Student: What surface does this binder cover? The target is a polymerase beta nucleotidyltransferase domain-containing protein from Thermodesulfovibrio, possibly just one domain of it, and the design is a 66-residue minibinder.

Target sequence: MKELIEKEKILSKIRDILIKYGNSIKFAYLFGSVAKGHSDEYSDIDIGIYFAENLSDEVKNSVRFEIMDTLEPYKVDICYLDSDDIDPEIFLEATDGIPIIINDEETLYDARIKYVHLFEELKSLA

Starting binder: RRSMQEAADIFLDVFETGDIESLTPEEIVDVVEFVSSMAPTLYDFYAKQGRLDEYERLAARLFAAA

This is the structural model for those sequences.
């Protein structure tokens, strides 16, 4: 009961921040130990965010720091799901988590298909 | 030249370790650009944590090294 209440409160706080940015946030997920129910008050909070194209780095960093400030004293880790350098396994792990916001379902679907293929190619040594 | 997210990562790590001596000249320039562009945000962030003096000392060291 307490863990469920804390997780939903965390989700609500992050959602309230991200919704202010509208379609600049295509989708975001809570993942890692907090999403899986292994959380305590000292657990890291893992958040995957897919930002829109052409969004400035300054805006991305402002979002990052706003989340960090709001969630003190928790340690927050932001995973940039829109990064060209993202590990396919990390993208899939994040998007298997709990959705915080989904503003662009088509981008999410297309990206998951791409990263499943890339992940399978990396594992094709059998 | 690295992204501002990468520069932010370097800054946050150096803030906790205090070790700017391990940074390359290029890294120092990138971190200084990050601090300059984000100054109001960083000031408010560390003020709320009660760590503003640490932030100001690190920023001064970074600007001097750049």
């Amino acid at each position: 009961m307490k863990e469920l209440i804390e997780k939903e409160k965390i989700l609500s706080k992050i959602r309230d921040i991200l919704i202010k940015y509208g379609n600049s946030i295509k989708f975001a997920y809570l993942f890692g130990s907090v999403a899986k129910g292994h959380s305590d008050e000292y657990s890291d909070i893992d958040i995957g965010i897919y930002f829109a194209e052409n969004l400035s780095d300054e805006v991305k960093n402002s979002v990052r720091f706003e989340i960090m400030d709001t969630l003190e004293p928790y340690k927050v880790d932001i995973c940039y799901l829109d990064s060209d350098d993202i590990d396919p396994e990390i993208f899939l792990e994040a998007t298997d988590g709990i959705p915080i916001i989904i503003n662009d379902e088509e981008t999410l679907y297309d990206a998951r298909i791409k990263y499943v293929h890339l992940f399978e190619e990396l594992k094709s040594l059998a | 030249r690295r992204s501002m997210q990468e520069a932010a990562d370097i800054f946050l790590d150096v803030f906790e370790t205090g070790d700017i001596e391990s940074l390359t000249p290029e890294e120092i320039v990138d971190v200084v650009e990050f601090v300059s562009s984000m100054a109001p945000t960083l000031y408010d962030f560390y003020a709320k944590q009660g760590r503003l003096d640490e932030y100001e000392r690190l920023a001064a060291r970074l600007f001097a090294a750049a």

Tutor: It mostly covers a helical face, where the target's hydrophobic F65 and M68 lie among polar D57, E58, K60, N61, R64 and D69. Target Y80 on a strand and E72 in a loop extend the site, and the binder meets it with helices 1 and 2. All structures and outcomes here are computed rather than measured, so every verdict on binding is a prediction from a modeled interface. Each variant is built on, and compared with, the best design so far, the baseline.

Student: Tell me plainly whether Q5L helps or harms binding.

Tutor: It harms predicted binding severely. Binder Q5, on helix 1, hydrogen-bonds to target D57 and rests against D57 and Y80. With leucine, the binder has no reliable placement on the target. The lost hydrogen bond may matter in this sequence, but there are no trustworthy new contacts to check that against.

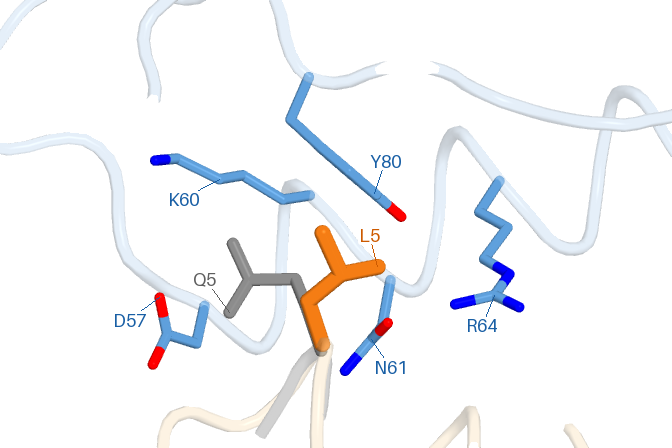
Q5L laid onto the earlier design's pose, with the old side chain gray, the new one orange, and target D57, K60, N61, R64 and Y80 blue. These views use one predicted model apiece and draw its polar contacts as dashes; the text counts only contacts that most of the models share.

Student: Where does the M4G variant land relative to the baseline?

Tutor: Far above it in the predictions, so M4G is carried forward. The methionine on helix 1 lies against target D57, whereas glycine hydrogen-bonds through its backbone to target D57 and N61. Binder F34 also gains contact with N61. Removing the side chain probably lets the helix settle closer.

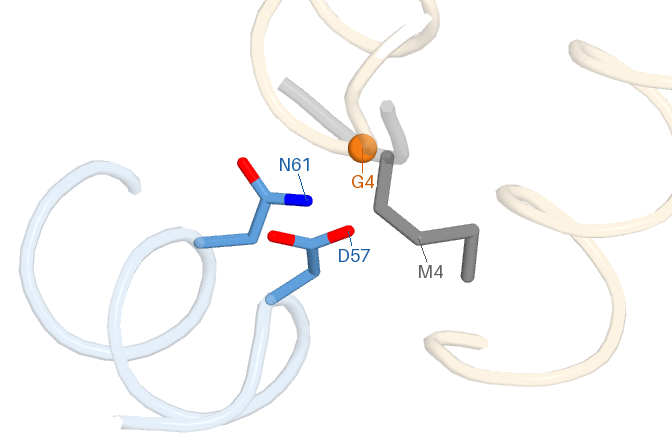
M4G beside target D57 and N61.

Student: Is the Q5D variant a tighter or a looser binder than this new baseline?

Tutor: Much looser, by prediction. Binder Q5 now hydrogen-bonds to target D57, touches K60 and Y80, and bonds to R64 through its backbone. Aspartate instead hydrogen-bonds to target N61 and brings a negative charge close to D57, while binder G4 loses its bond to N61. Repulsion and that disturbed backbone contact are the likely costs.

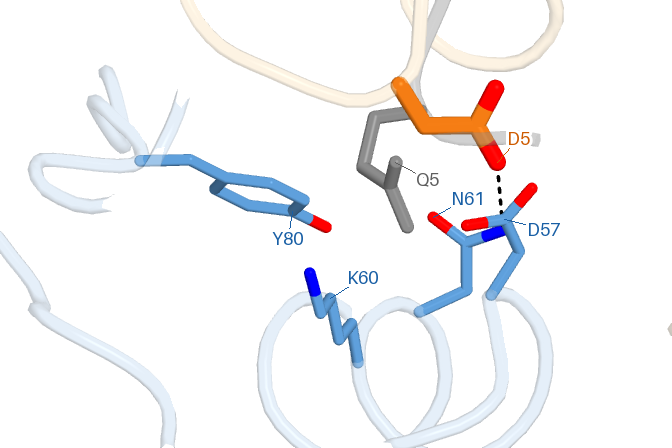
Q5D among target D57, K60, N61 and Y80.

Student: Does Q49E help or harm?

Tutor: It is predicted to harm binding greatly. Binder Q49, on helix 2, sits against target E72. Glutamate keeps that contact but puts like charges side by side, which presumably repel. Binder S37 also loses touch with target E58.

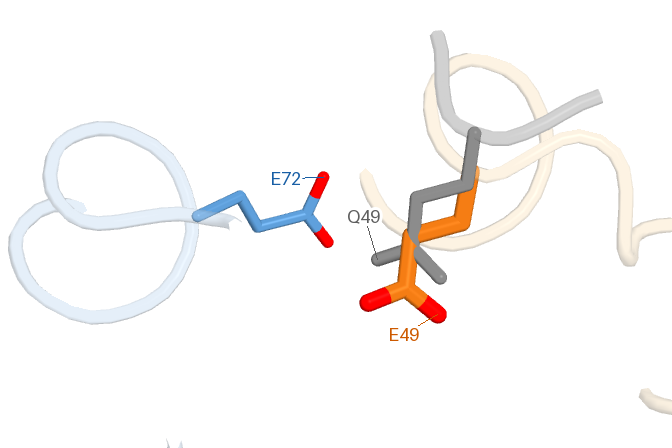
Q49E next to target E72.

Student: Where does D9N land against the baseline?

Tutor: Below it, as modeled. Binder D9, on helix 1, forms a salt bridge with target R64, and neutral asparagine keeps only a hydrogen bond. Elsewhere, binder Q5 leaves its D57 bond and K60 contact for the backbone of target Y80, binder E6 nears the like-charged target D85, and binder S37 parts from target E58. The cost could lie in the lost bridge or in these shifts.

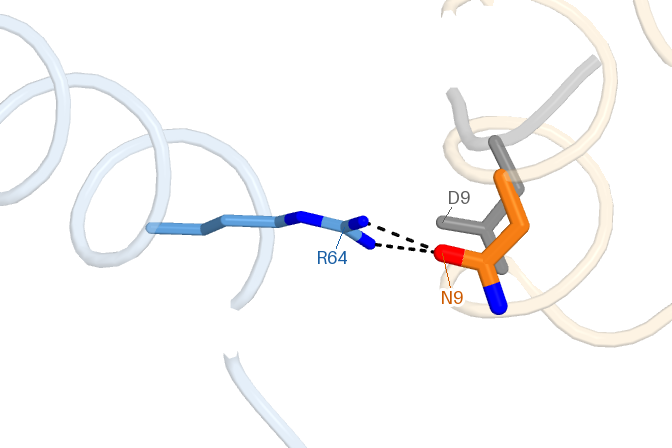
D9N facing target R64.

Student: Is Q49R tighter or looser?

Tutor: Looser, the prediction says. Where glutamine simply touches target E72, arginine lies against both D69 and E72 and forms salt bridges with them. That looks attractive, but binder Q5 again trades its D57 bond and K60 contact for the target's Y80 backbone, and binder S37 loses target E58. Those distant changes may outweigh the local gain.

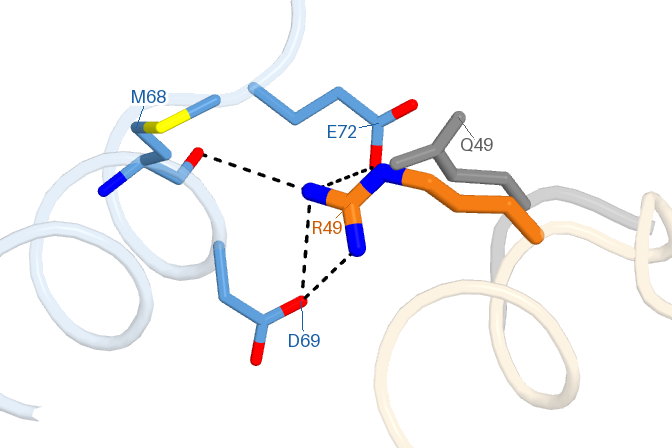
Q49R with target M68, D69 and E72.

Student: With G4 in place, does Q5L help or harm?

Tutor: It helps predicted binding, and the baseline becomes M4G/Q5L. Leucine gives up glutamine's hydrogen bonds and nestles against target D57, K60 and Y80, where the aromatic ring and lysine's carbon chain can suit a nonpolar group. The same swap fares very badly beside M4, so its value depends on its neighbor. Perhaps the backbone bonds of G4 now hold the helix, freeing position 5 for packing.

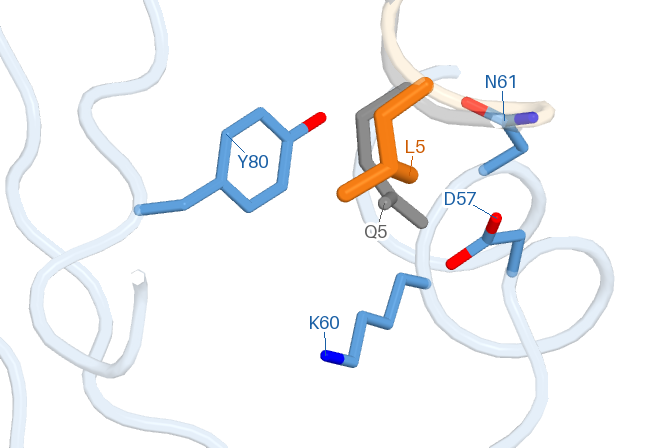
Q5L among target D57, K60, N61 and Y80.

Student: Where does Y43R land relative to that baseline?

Tutor: On par in the predictions, so the swap is not kept. Binder position 43 is on helix 2, but neither tyrosine nor arginine makes lasting contact with the target, which probably explains the indifference.

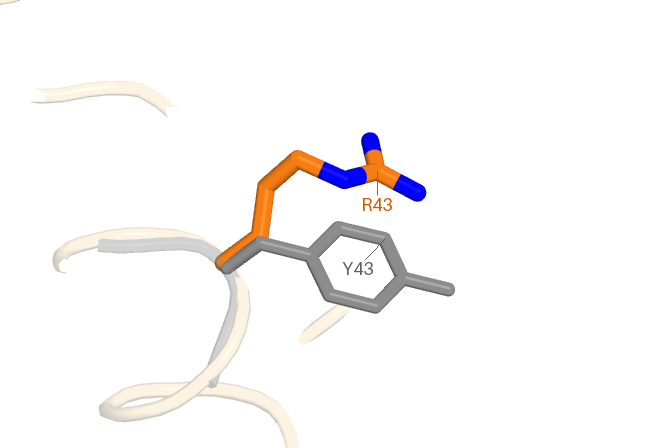
Y43R, with no target residue near enough to draw.

Student: Does R2I make a tighter or a looser binder?

Tutor: Neither; predicted affinity roughly matches the baseline, and R2 stays. This loop residue near the binder's start has no consistent partner on the target, whether it is charged or hydrophobic.

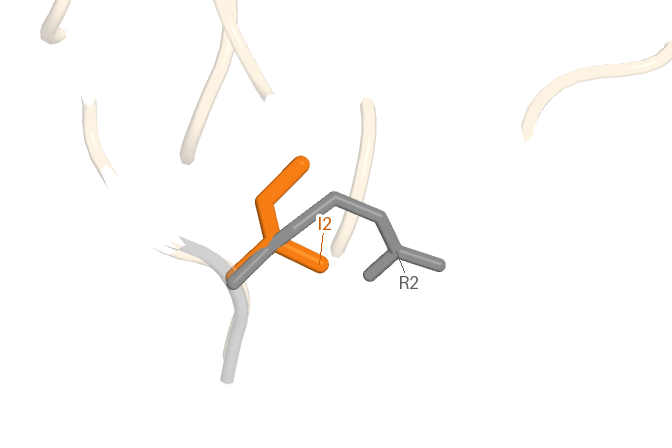
R2I, with no target residue within drawing range.

Student: Tell me whether M38G helps or harms.

Tutor: It does great harm to modeled binding. Binder M38 reaches from helix 2 to lie against target E58 and N61, and glycine keeps no steady hold on either. The same chemical change that pays at position 4 brings no backbone bonds here, so it seems merely to remove useful packing.

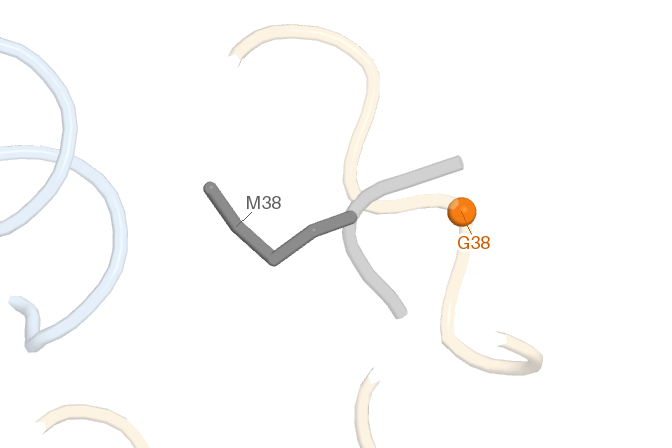
M38G, with the old binder laid onto the new pose and no target residue close enough to draw.

Student: Where does the F45L variant land?

Tutor: Far below the baseline, by prediction. Binder F45, on helix 2, covers target F65, M68 and D69. With leucine, no dependable bound arrangement emerges. Leucine is hydrophobic too, so my inference is that this patch needs the reach and flat face of a ring.

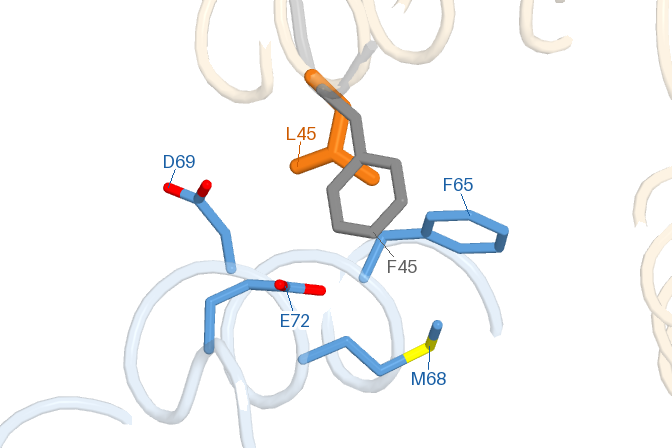
F45L laid onto the earlier design's pose, with target F65, M68, D69 and E72.

Student: And is F45Y tighter or looser than the baseline?

Tutor: It is predicted to be looser, though the drop is smaller than with leucine. Tyrosine retains the contacts with target F65, M68 and D69 and adds a hydrogen bond to E72. Its hydroxyl may cost more to strip of water than that bond repays, but the contacts alone don't explain the loss.

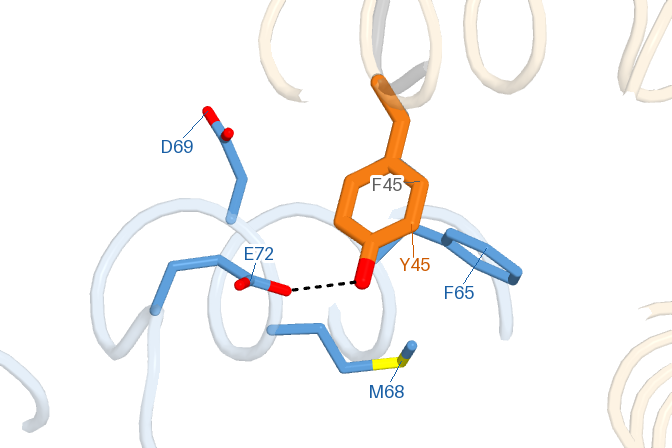
F45Y against target F65, M68, D69 and E72.

Student: Does the F34R swap help or harm?

Tutor: It harms computed binding badly. Binder F34, also on helix 2, leans on target N61 and F65, and the arginine variant cannot be placed with confidence. A flexible, charged side chain is probably a poor substitute for a ring at the edge of the hydrophobic patch.

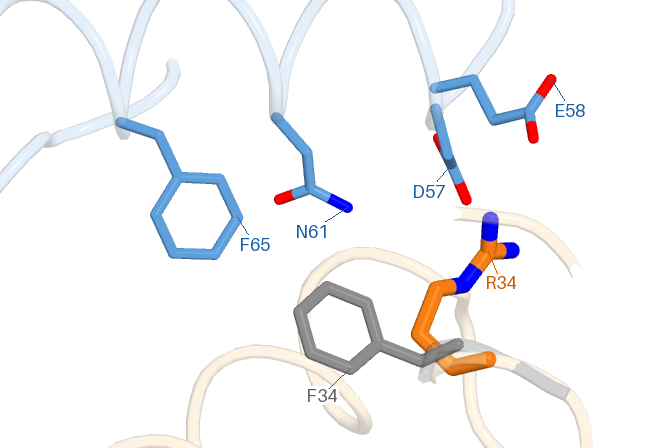
F34R near target D57, E58, N61 and F65.

Student: Where does L5K fall relative to the baseline?

Tutor: Far below it, as computed. Of leucine's contacts with target D57, K60 and Y80, lysine retains only Y80, and its positive charge ends up near target R64. Lost packing and repulsion plausibly both contribute.

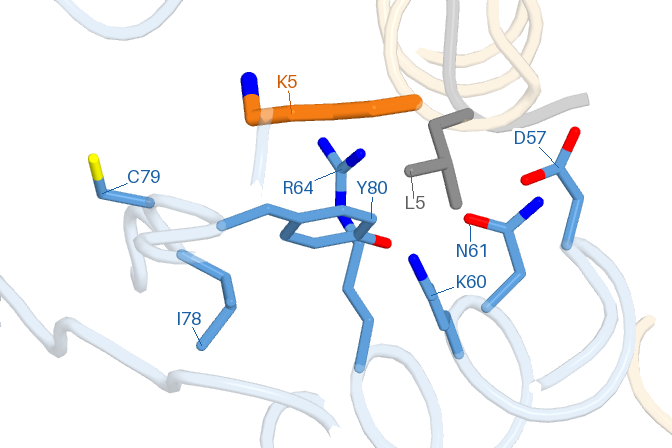
L5K with nearby target residues, including D57, K60, R64 and Y80.

Student: On the M4G/Q5L baseline, is D9N tighter or looser?

Tutor: Neither; expected affinity is about the same, and D9 stays. The salt bridge to target R64 again becomes a hydrogen bond, but this time no other contacts shift. That suggests the earlier penalty owes more to the accompanying rearrangement, including that of binder Q5, than to the bridge itself.

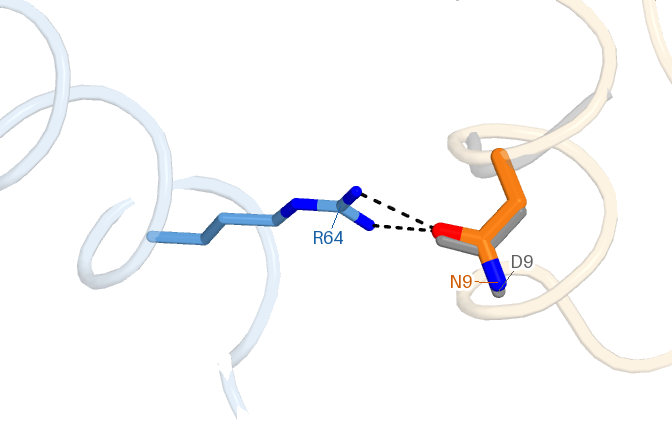
D9N beside target R64.

Student: Does Q49Y help or harm binding?

Tutor: It harms it, according to the prediction. In this baseline, binder Q49 both touches and hydrogen-bonds to target E72. Tyrosine touches D69 and E72 but moves its hydrogen bonding to the side chain and backbone of target D69. The bulky ring may fit less comfortably, though the contacts give no clear reason.

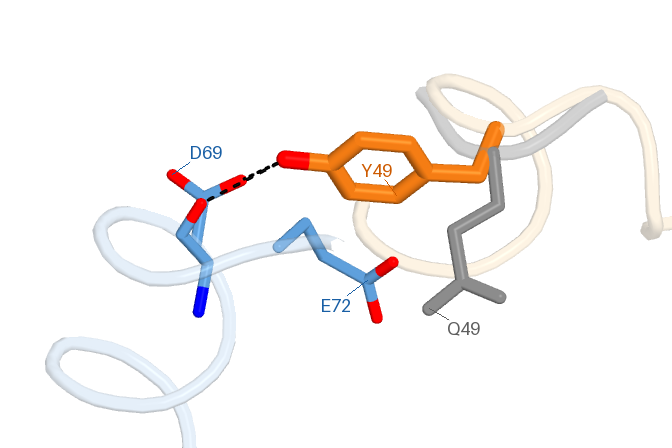
Q49Y alongside target D69 and E72.

Student: Where does the L5R variant land?

Tutor: Far below the baseline in predicted binding. Arginine keeps contact with target Y80 and forms a salt bridge with D57, but it gives up leucine's packing on D57 and K60 and brings its charge near that lysine. With opposite target charges so close together, attracting one seems to mean repelling another.

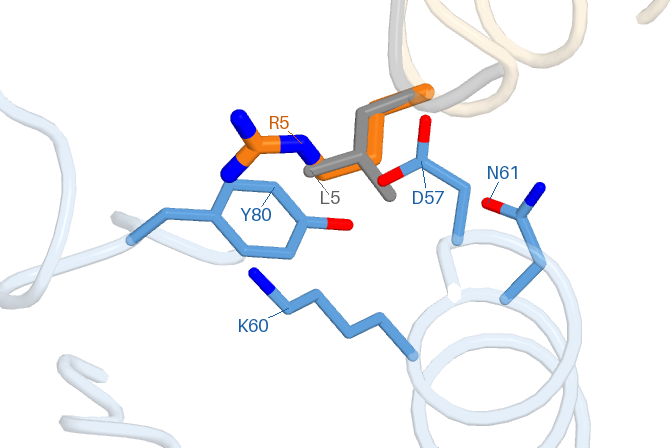
L5R among target D57, K60, N61 and Y80.

Student: Is L5S a tighter or a looser binder?

Tutor: Much looser, as modeled. Serine touches target Y80 and bonds to R64 through its backbone, but loses leucine's contacts with D57 and K60. Being neutral is apparently not enough, and the side chain must also fill the space.

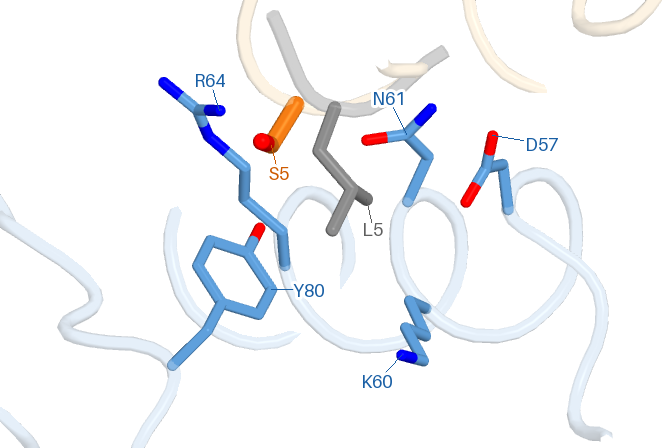
L5S with target D57, K60, N61, R64 and Y80.

Student: Which design comes out best overall?

Tutor: M4G/Q5L, which is predicted to bind far better than the start and has a confidently modeled interface.

Its sequence is: RRSGLEAADIFLDVFETGDIESLTPEEIVDVVEFVSSMAPTLYDFYAKQGRLDEYERLAARLFAAA

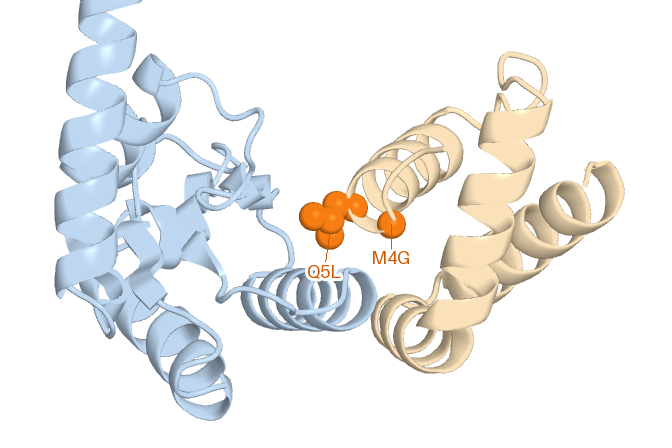
The whole final complex, with the target pale blue, the binder pale orange, and the side chains that differ from the start as orange spheres.

Student: So what does this target want from a binder?

Tutor: The predictions favor hydrophobic cover over target F65 and its neighbors, supplied by binder L12, F34, M38, T41, L42 and F45. They prefer phenylalanine at 45 to leucine or tyrosine, and strongly disfavor arginine at 34 and glycine at 38. L12, T41 and L42 are never varied, so their importance is inferred from contacts alone.

On binder helix 1, they favor glycine at 4, whose backbone bonds to target D57 and N61. With that glycine present, they favor leucine at 5, against target D57, K60 and Y80. Charged or small side chains at 5 are best avoided.

Among the polar contacts, binder D9 pairs with target R64, though asparagine does about as well once L5 is present. Binder K48 pairs with target D69 but is untested. At binder position 49, the predictions favor neutral glutamine beside target E72 over glutamate, arginine or tyrosine, even when the replacement adds contacts.